User: The target is a histidine triad (HIT) family protein from Myceligenerans: MVRTTETSTANSGEMSADCLFCKIVAGEVPVEMVAESGSAVAFKDIDPKAPVHVLVVPREHHADVSALAGTSPETLADVIALADQVASDLADGQYRLICNVGPKAGQTIFHAHAHVLAGTQLTGF

The starting binder is a nanobody: QVQLQESGGGLVQAGGSLRLSCAAAGRTSSIKVVGWFRQAPGKEREFVGTMNFLLDYTYYADSVKGRFIISRDNAKNTVYLQMNSLKPEDTAVYYCAASKIPYQLKGDFDYWGQGTQVTVSS

Predicted complex (target, then binder):
């Protein structure tokens, strides 16, 4: 299966009307916010896979972290820094950071985001 | 494994109302989002709306916003599409679809029903 082009209407630096994460960033869809920075927000995952499961999401729409890194490396650095802060605040600073790129790798929402998983012994690779 | 069954389709005059049902069976606790789609003859399948069960959030295509309402009966594992102020251009086969993906808004869904015909006469 090839990647869809459904996210092409808002490629970079703009909100997309068809993106749920853009709606969350805009405050249109309520979630449990835990932290924010100048270019990113962090909110609890609504279907958590660990005692701490937080999504860290850039405010601007980029399809995945590969696109984000290519377009705005400073924003990517901010996402990672906010993830680290969340892990320190909500857990013991020990966490797994996951960014899925592409549907085969488990990406289902095509707005760049990082998963912070913590608060328990995580299974190995 | 989820099985979906639509019902409630039929013939209705323009301006009328119709309620479709989507009954789910199988591992229904894994369903996070239900969507409605439609396909008119000779056209591509088109998004109608979705309900996210975890966010309690609904999202509609512009063409049906304000006329169609998605609701849910948790006790019956059934999602409804209330269609009001129907127009001849609403004539289509209507499909319900379900997803295990918690943040699904549009796009491809994991499970699909067989469809139910809605015909709106002028």
């Amino acid at each position: 299966m090839v990647r869809t082009t459904e996210t092409s209407t808002a490629n970079s630096g703009e909100m997309s009307a068809d993106c749920l994460f853009c709606k969350i960033v805009a405050g249109e869809v309520p979630v449990e916010m835990v932290a924010e920075s100048g270019s990113a927000v962090a909110f609890k995952d609504i279907d958590p896979k660990a005692p701490v499961h937080v999504l860290v999401v850039p405010r601007e729409h980029h399809a995945d972290v590969s696109a984000l890194a290519g377009t705005s490396p400073e924003t990517l650095a901010d996402v990672i820094a906010l993830a680290d802060q969340v892990a320190s605040d909500l857990a013991d600073g020990q966490y797994r950071l996951i960014c899925n790129v592409g549907p085969k790798a488990g990406q289902t929402i095509f707005h760049a985001h990082a998963h912070v998983l913590a608060g328990t012994q995580l299974t190995g690779f | 494994q989820v099985q979906l069954q639509e019902s409630g389709g039929g013939l209705v005059q323009a301006g009328g109302s119709l309620r479709l049902s989507c009954a789910a069976a199988g591992r229904t606790s894994s369903i996070k989002v239900v969507g409605w789609f439609r396909q008119a003859p000779g056209k591509e399948r088109e998004f109608v709306g979705t309900m996210n069960f975890l966010l309690d959030y609904t999202y509609y295509a512009d063409s049906v916003k304000g006329r169609f309402i998605i609701s849910r009966d948790n006790a019956k594992n059934t999602v409804y599409l209330q269609m009001n102020s129907l127009k001849p251009e609403d004539t289509a086969v209507y499909y319900c679809a379900a997803s295990k993906i918690p943040y699904q808004l549009k796009g491809d869904f994991d499970y699909w029903g067989q469809g139910t015909q809605v015909t709106v006469s002028s």

Where does it sit?

Expert: On a site made mostly of loops, where the target's hydrophobic L20, F21, V29, I46 and I109 lie alongside its acidic D18, D45 and D47. The binder meets it with L54, L55, Y57 and Y59 from CDR2, and I101, P102, Y103, L105 and K106 from CDR3, numbered sequentially rather than by an antibody scheme. All structures and binding effects here are computed predictions, not experimental findings.

User: Were the binder to carry Y57→N, how would it fare?

Expert: Likely far worse than the start. Y57 rests against the target's L20 and V29, and the mutant has no reliable pose. A short, polar asparagine probably cannot cover that hydrophobic patch.

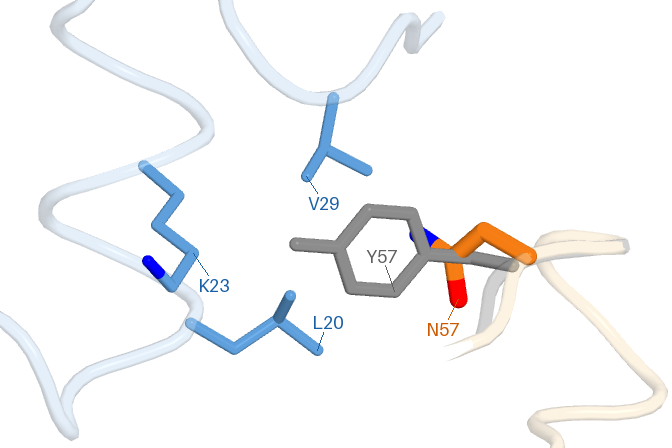
Y57→N laid onto the earlier pose, with the old side chain gray, the new one orange and the target's L20, K23 and V29 blue. Only one of the repeated predictions is pictured each time, with dashes for its possible hydrogen bonds; only those that persist from model to model count as bonds in the text.

User: Weaker or stronger with L105→I?

Expert: Much weaker, by prediction. L105 touches the target's D18 and L20, and with isoleucine the binder cannot be placed confidently. Both side chains are hydrophobic, so branching nearer the backbone may be the problem.

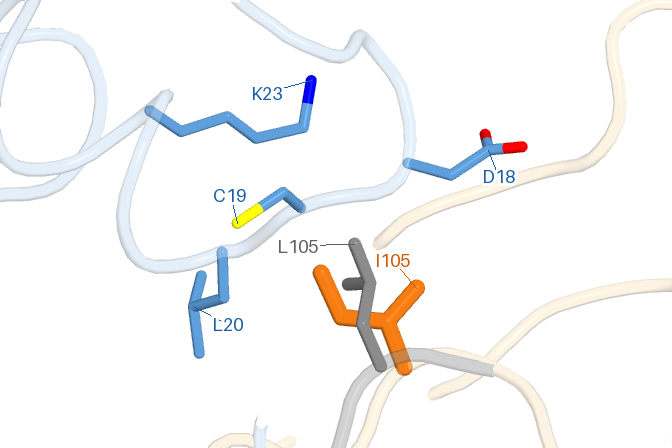
L105→I on the earlier pose, beside the target's D18, L20 and K23.

User: Is Y57→W/S99→D/I101→N/K106→R likely to harm binding?

Expert: No, it is likely a large gain, and this becomes the best design so far. W57 keeps the target's L20 and V29, extends to P30 and hydrogen-bonds to the backbone of E28, as suits a broad ring with an NH donor. N101 trades packing for a hydrogen bond with the target's T108, R106 preserves the salt bridge to its D18, and D99 makes no lasting contact.

The binder's Y59 also switches its hydrogen bond from the target's D18 to K23, while binder L55 and L105 lose touch with target V29 and D18, respectively. No single substitution can take the credit.

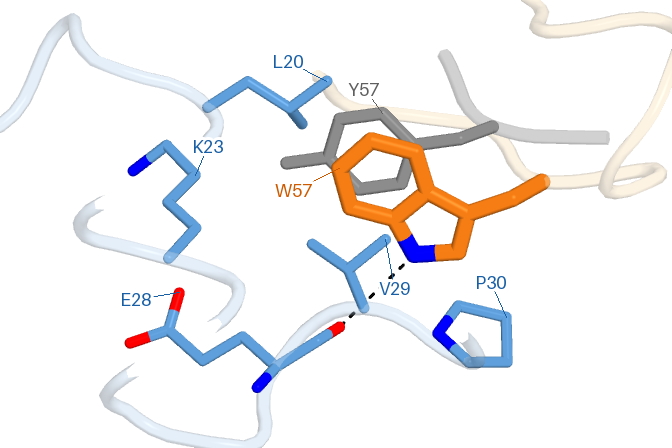
Y57→W among the target's L20, E28, V29 and P30.

User: How would that design fare with N101→Y?

Expert: Likely far worse. Tyrosine lies against the target's T108 and I109 but gives up the hydrogen bond to T108. Although binder L105 regains target D18, the added packing does not compensate, suggesting that a small polar partner suits T108 better than a bulky ring.

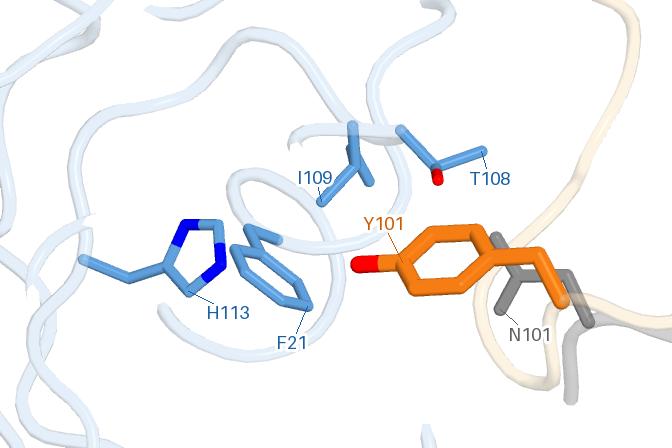
N101→Y near the target's F21, T108, I109 and H113.

User: Weaker or stronger with L55→W in the binder?

Expert: Predicted to be much weaker. The leucine leans on the target's I46, and tryptophan leaves no dependable pose. Its ring may be too large for this part of CDR2.

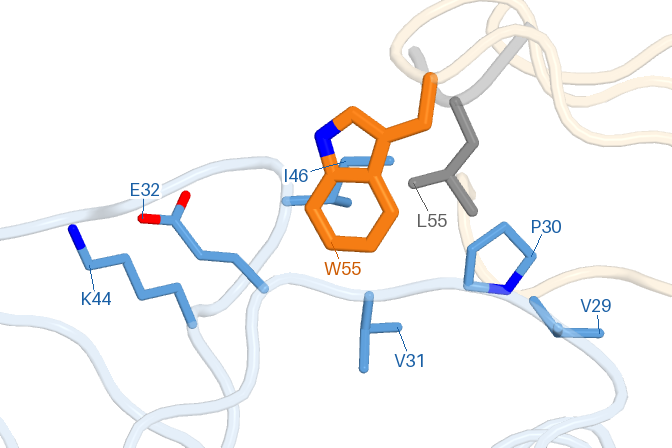
The binder's L55→W near the target's V29, V31, K44 and I46.

User: Is L54→W/W57→L/Y103→N/L105→Y likely to be harmful?

Expert: Yes, likely very harmful, with no convincing pose. L54 had covered the target's I46 and D47, W57 the patch around V29, and L105 the target's L20 and K23. Y103 had nestled among the target's L20, F21, F43, D45, I46, L55 and I109, a pocket asparagine could hardly fill. Still, any of these substitutions may contribute.

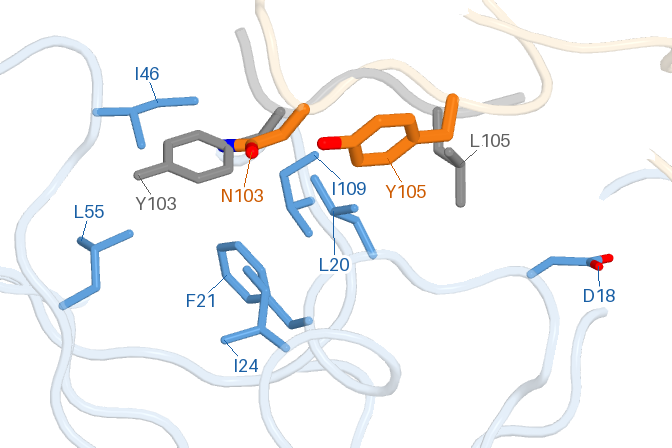
Y103→N/L105→Y on the earlier pose, with the target's D18, L20, F21, I46 and I109.

User: Were it to carry S29→D/W57→Y/T58→E/R106→K, how would it compare?

Expert: Likely far worse than the best design so far. Y57 holds only the target's V29, losing L20, P30 and the E28 backbone bond, and binder Y59 loses its bond to target K23. K106 keeps the salt bridge. The binder's D29, in CDR1, and E58 make no steady contact, though added negative charge may be unwelcome near an acidic site.

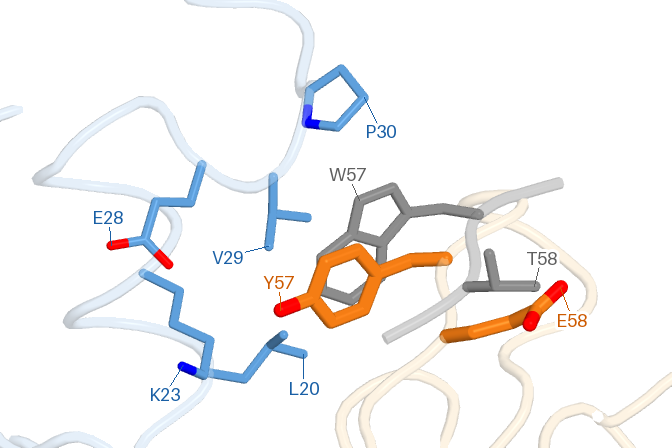
W57→Y/T58→E with the target's L20, K23, E28, V29 and P30.

User: Weaker or stronger with W57→L/N101→Q/Y103→R/L105→R?

Expert: Much weaker is the prediction, and the mutant has no settled pose. It replaces the residues bonding to the target's E28 and T108, and puts arginines where Y103 and L105 covered the target's L20. Burying charge there is probably costly, but that effect is not isolated.

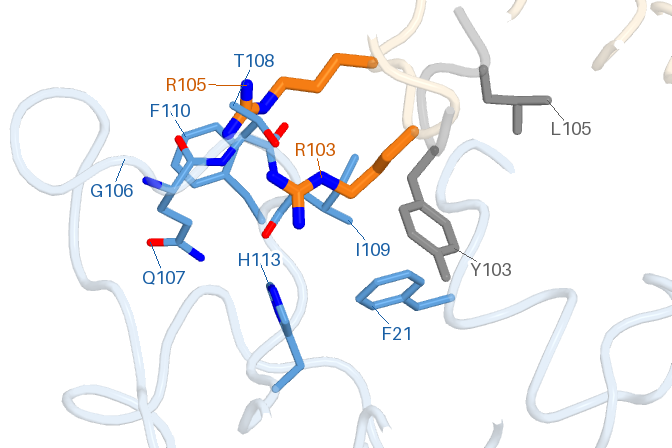
Y103→R/L105→R on the earlier pose, near the target's F21, T108, I109 and F110.

User: Is Y103→F alone likely to hurt?

Expert: Yes, likely a great deal, and the binder's placement becomes uncertain. Y103 hydrogen-bonds to the backbone of the target's I46 as well as filling the pocket. Phenylalanine lacks only the hydroxyl, which suggests that this polar group matters along with the ring.

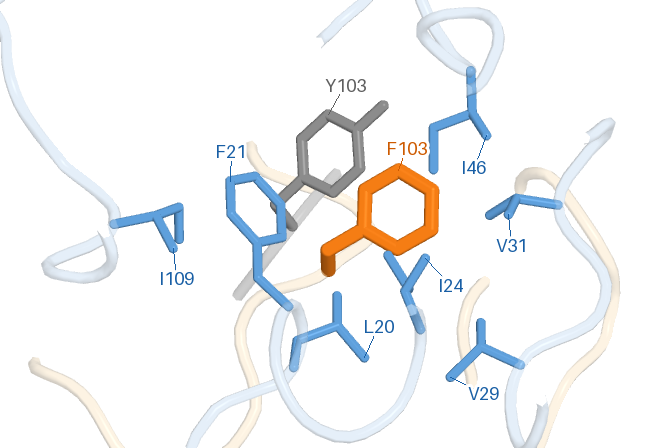
Y103→F on the earlier pose, among the target's L20, F21, I46 and I109.

User: How would the binder fare with L55→M?

Expert: Likely far worse. The leucine's contact with the target's I46 gives way to an unreliable pose. Since flexible methionine and bulky tryptophan both fare badly, leucine's shape seems to matter beyond its hydrophobicity.

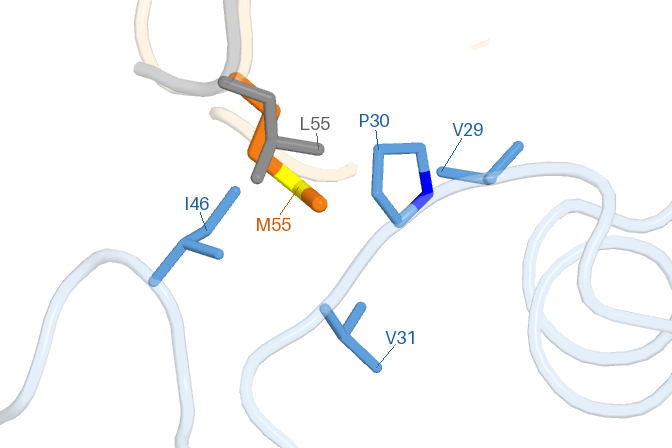
The binder's L55→M beside the target's V29, P30, V31 and I46.

User: Weaker or stronger with F53→L?

Expert: Stronger, by prediction, and it is carried forward in the best design so far. Neither side chain at this CDR2 position steadily touches the target, but binder Y103 gains a hydrogen bond to target D45. The benefit may be indirect, through how the loops settle.

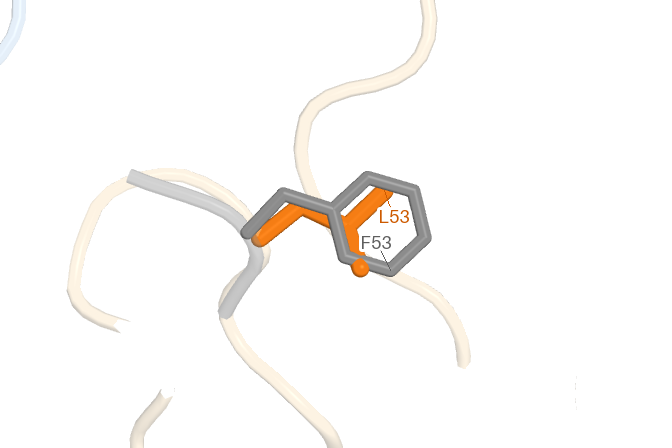
F53→L, with no target residue close enough to be drawn.

User: Is N52→L/L55→H/P102→R/L105→Y likely to harm that design?

Expert: Yes, likely severely, and no clear pose emerges. Beforehand, the binder's N52 grazes target I46, its L55 meets V31 and I46, its P102 meets I46 and D47, and its L105 meets D18, L20 and K23. Larger or more polar replacements may spoil that fit, though their effects cannot be separated.

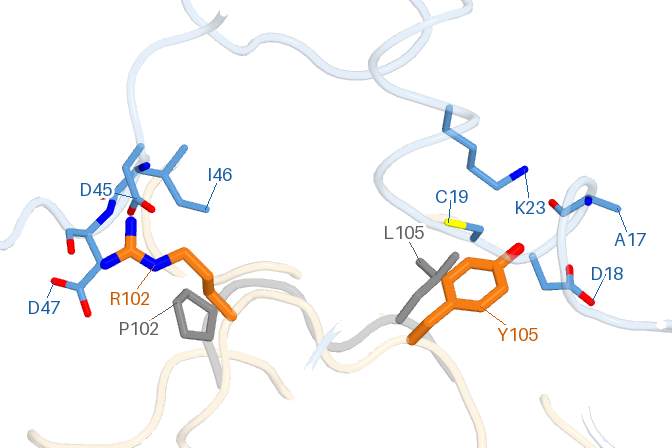
P102→R/L105→Y on the earlier pose, with the target's D18, K23, I46 and D47.

User: Were it to carry only N52→S, how would it do?

Expert: Likely far worse, with no trustworthy pose. N52 only brushes the target's I46, so the contacts do not explain this. It may help shape CDR2.

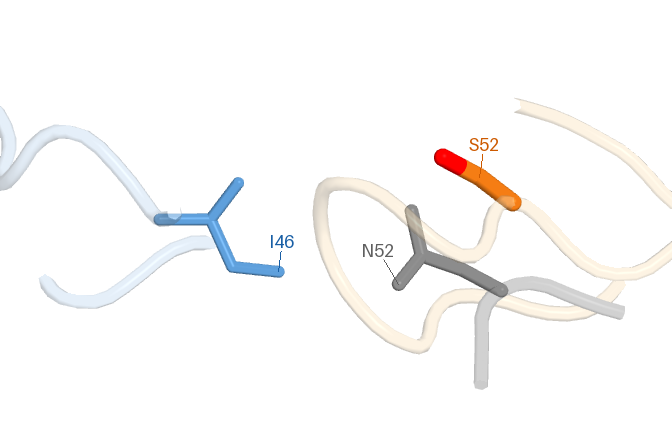
N52→S beside the target's I46.

User: Weaker or stronger with N52→P/W57→Y/T58→E/R106→K?

Expert: Expected to be much weaker. Y57 touches the target's K23 and V29 but lacks tryptophan's hold on L20, P30 and E28. P52 and E58 make no stable contact, and K106 retains the salt bridge. Binder L55 picks up target L20 and V29 while binder L54 loses target D47, hinting at a shifted CDR2.

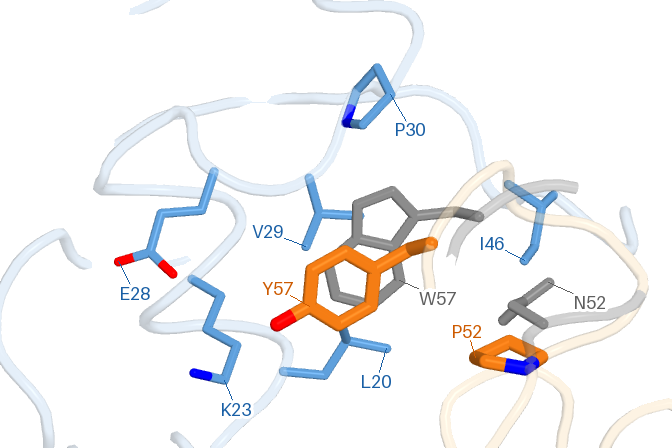
N52→P/W57→Y with the target's K23, E28, V29, P30 and I46.

User: Is K32→V/L55→I/N101→S/Y103→H likely to be harmful?

Expert: Yes, likely very harmful, and the mutant cannot be placed reliably. K32, in CDR1, only skims the target's D47, but binder L55 packs against target V31 and I46, N101 bonds to T108, and Y103 bonds to D45 and the I46 backbone. Serine and histidine may be too short to keep those bonds, though neither is tested alone.

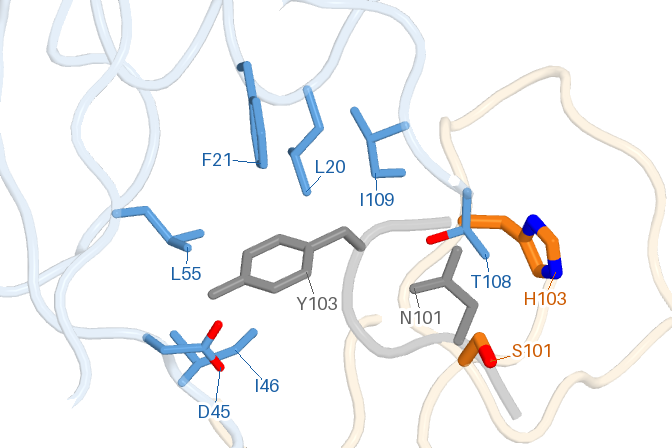
N101→S/Y103→H on the earlier pose, with the target's F21, D45, I46 and T108.

User: How would it fare with V33→T/W57→Y/Q104→K/R106→K?

Expert: Likely worse than the best design so far. Y57 keeps the target's L20 and V29 but loses P30 and the E28 bond, a plausible cause. Binder position 33 has no steady contact either way, K104 loses a faint touch on the target's I109, and K106 still pairs with its D18.

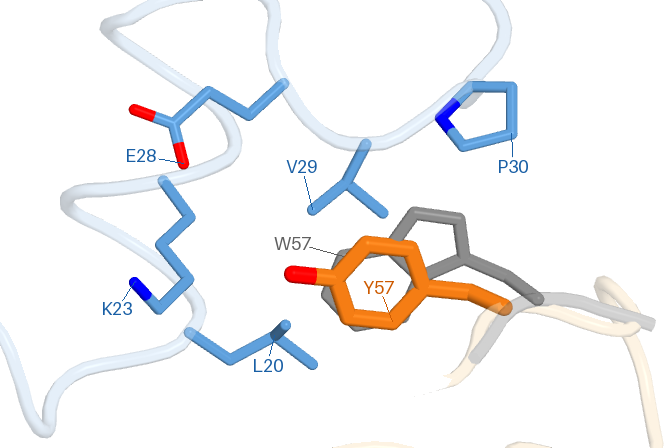
W57→Y against the target's L20, E28, V29 and P30.

User: Weaker or stronger with W57→L alone?

Expert: Predicted to be much weaker. Leucine retains only the target's P30, giving up L20, V29 and the E28 bond, and binder L105 also loses target L20. A new salt bridge from binder K32 to target D47 does not make up for it. Leucine seems too small for this patch, and its side chain cannot donate a hydrogen bond.

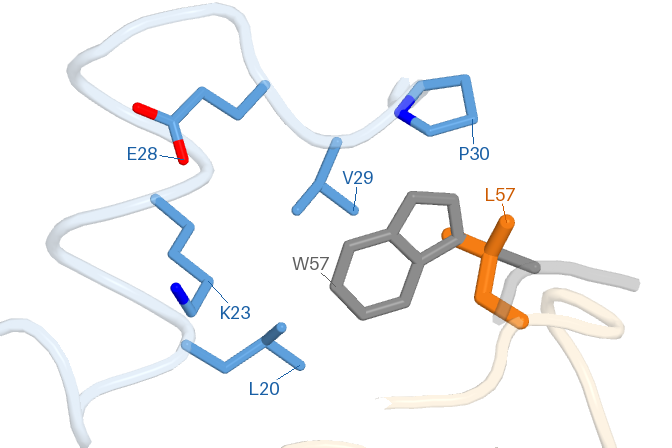
W57→L with the target's L20, E28, V29 and P30.

User: Which design is best overall?

Expert: The one carrying F53→L/Y57→W/S99→D/I101→N/K106→R, which has a confidently modelled interface and is predicted to bind far better than the start: QVQLQESGGGLVQAGGSLRLSCAAAGRTSSIKVVGWFRQAPGKEREFVGTMNLLLDWTYYADSVKGRFIISRDNAKNTVYLQMNSLKPEDTAVYYCAADKNPYQLRGDFDYWGQGTQVTVSS

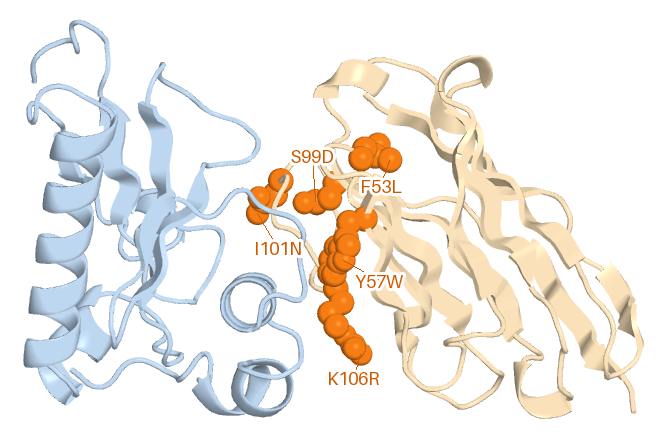
The final complex, with the target pale blue, the binder pale orange and side chains that differ from the start as orange spheres.

User: What does this target want from a binder?

Expert: The predictions favor aromatic residues that both pack and hydrogen-bond. Tyrosine at binder position 103 fills the largely hydrophobic pocket and bonds to the target's D45 and I46 backbone. Tryptophan at 57 covers the target's L20, V29 and P30 and bonds to its E28 backbone.

Around these, they favor leucine at binder positions 55 and 105, and a small polar asparagine at 101 facing the target's T108. The best design also keeps L54 and P102 against the target's I46 and D47, Y59 against its K23, and a positive charge at 106 for its D18, although arginine is never compared with lysine in isolation. Despite little direct contact, the binder's N52 and L53 are preferred too.

They argue against shrinking position 57, removing the hydroxyl at 103 or putting a bulky ring at 101. They also warn against treating hydrophobic residues as interchangeable, since even L55→M and L105→I in the binder carry large predicted losses.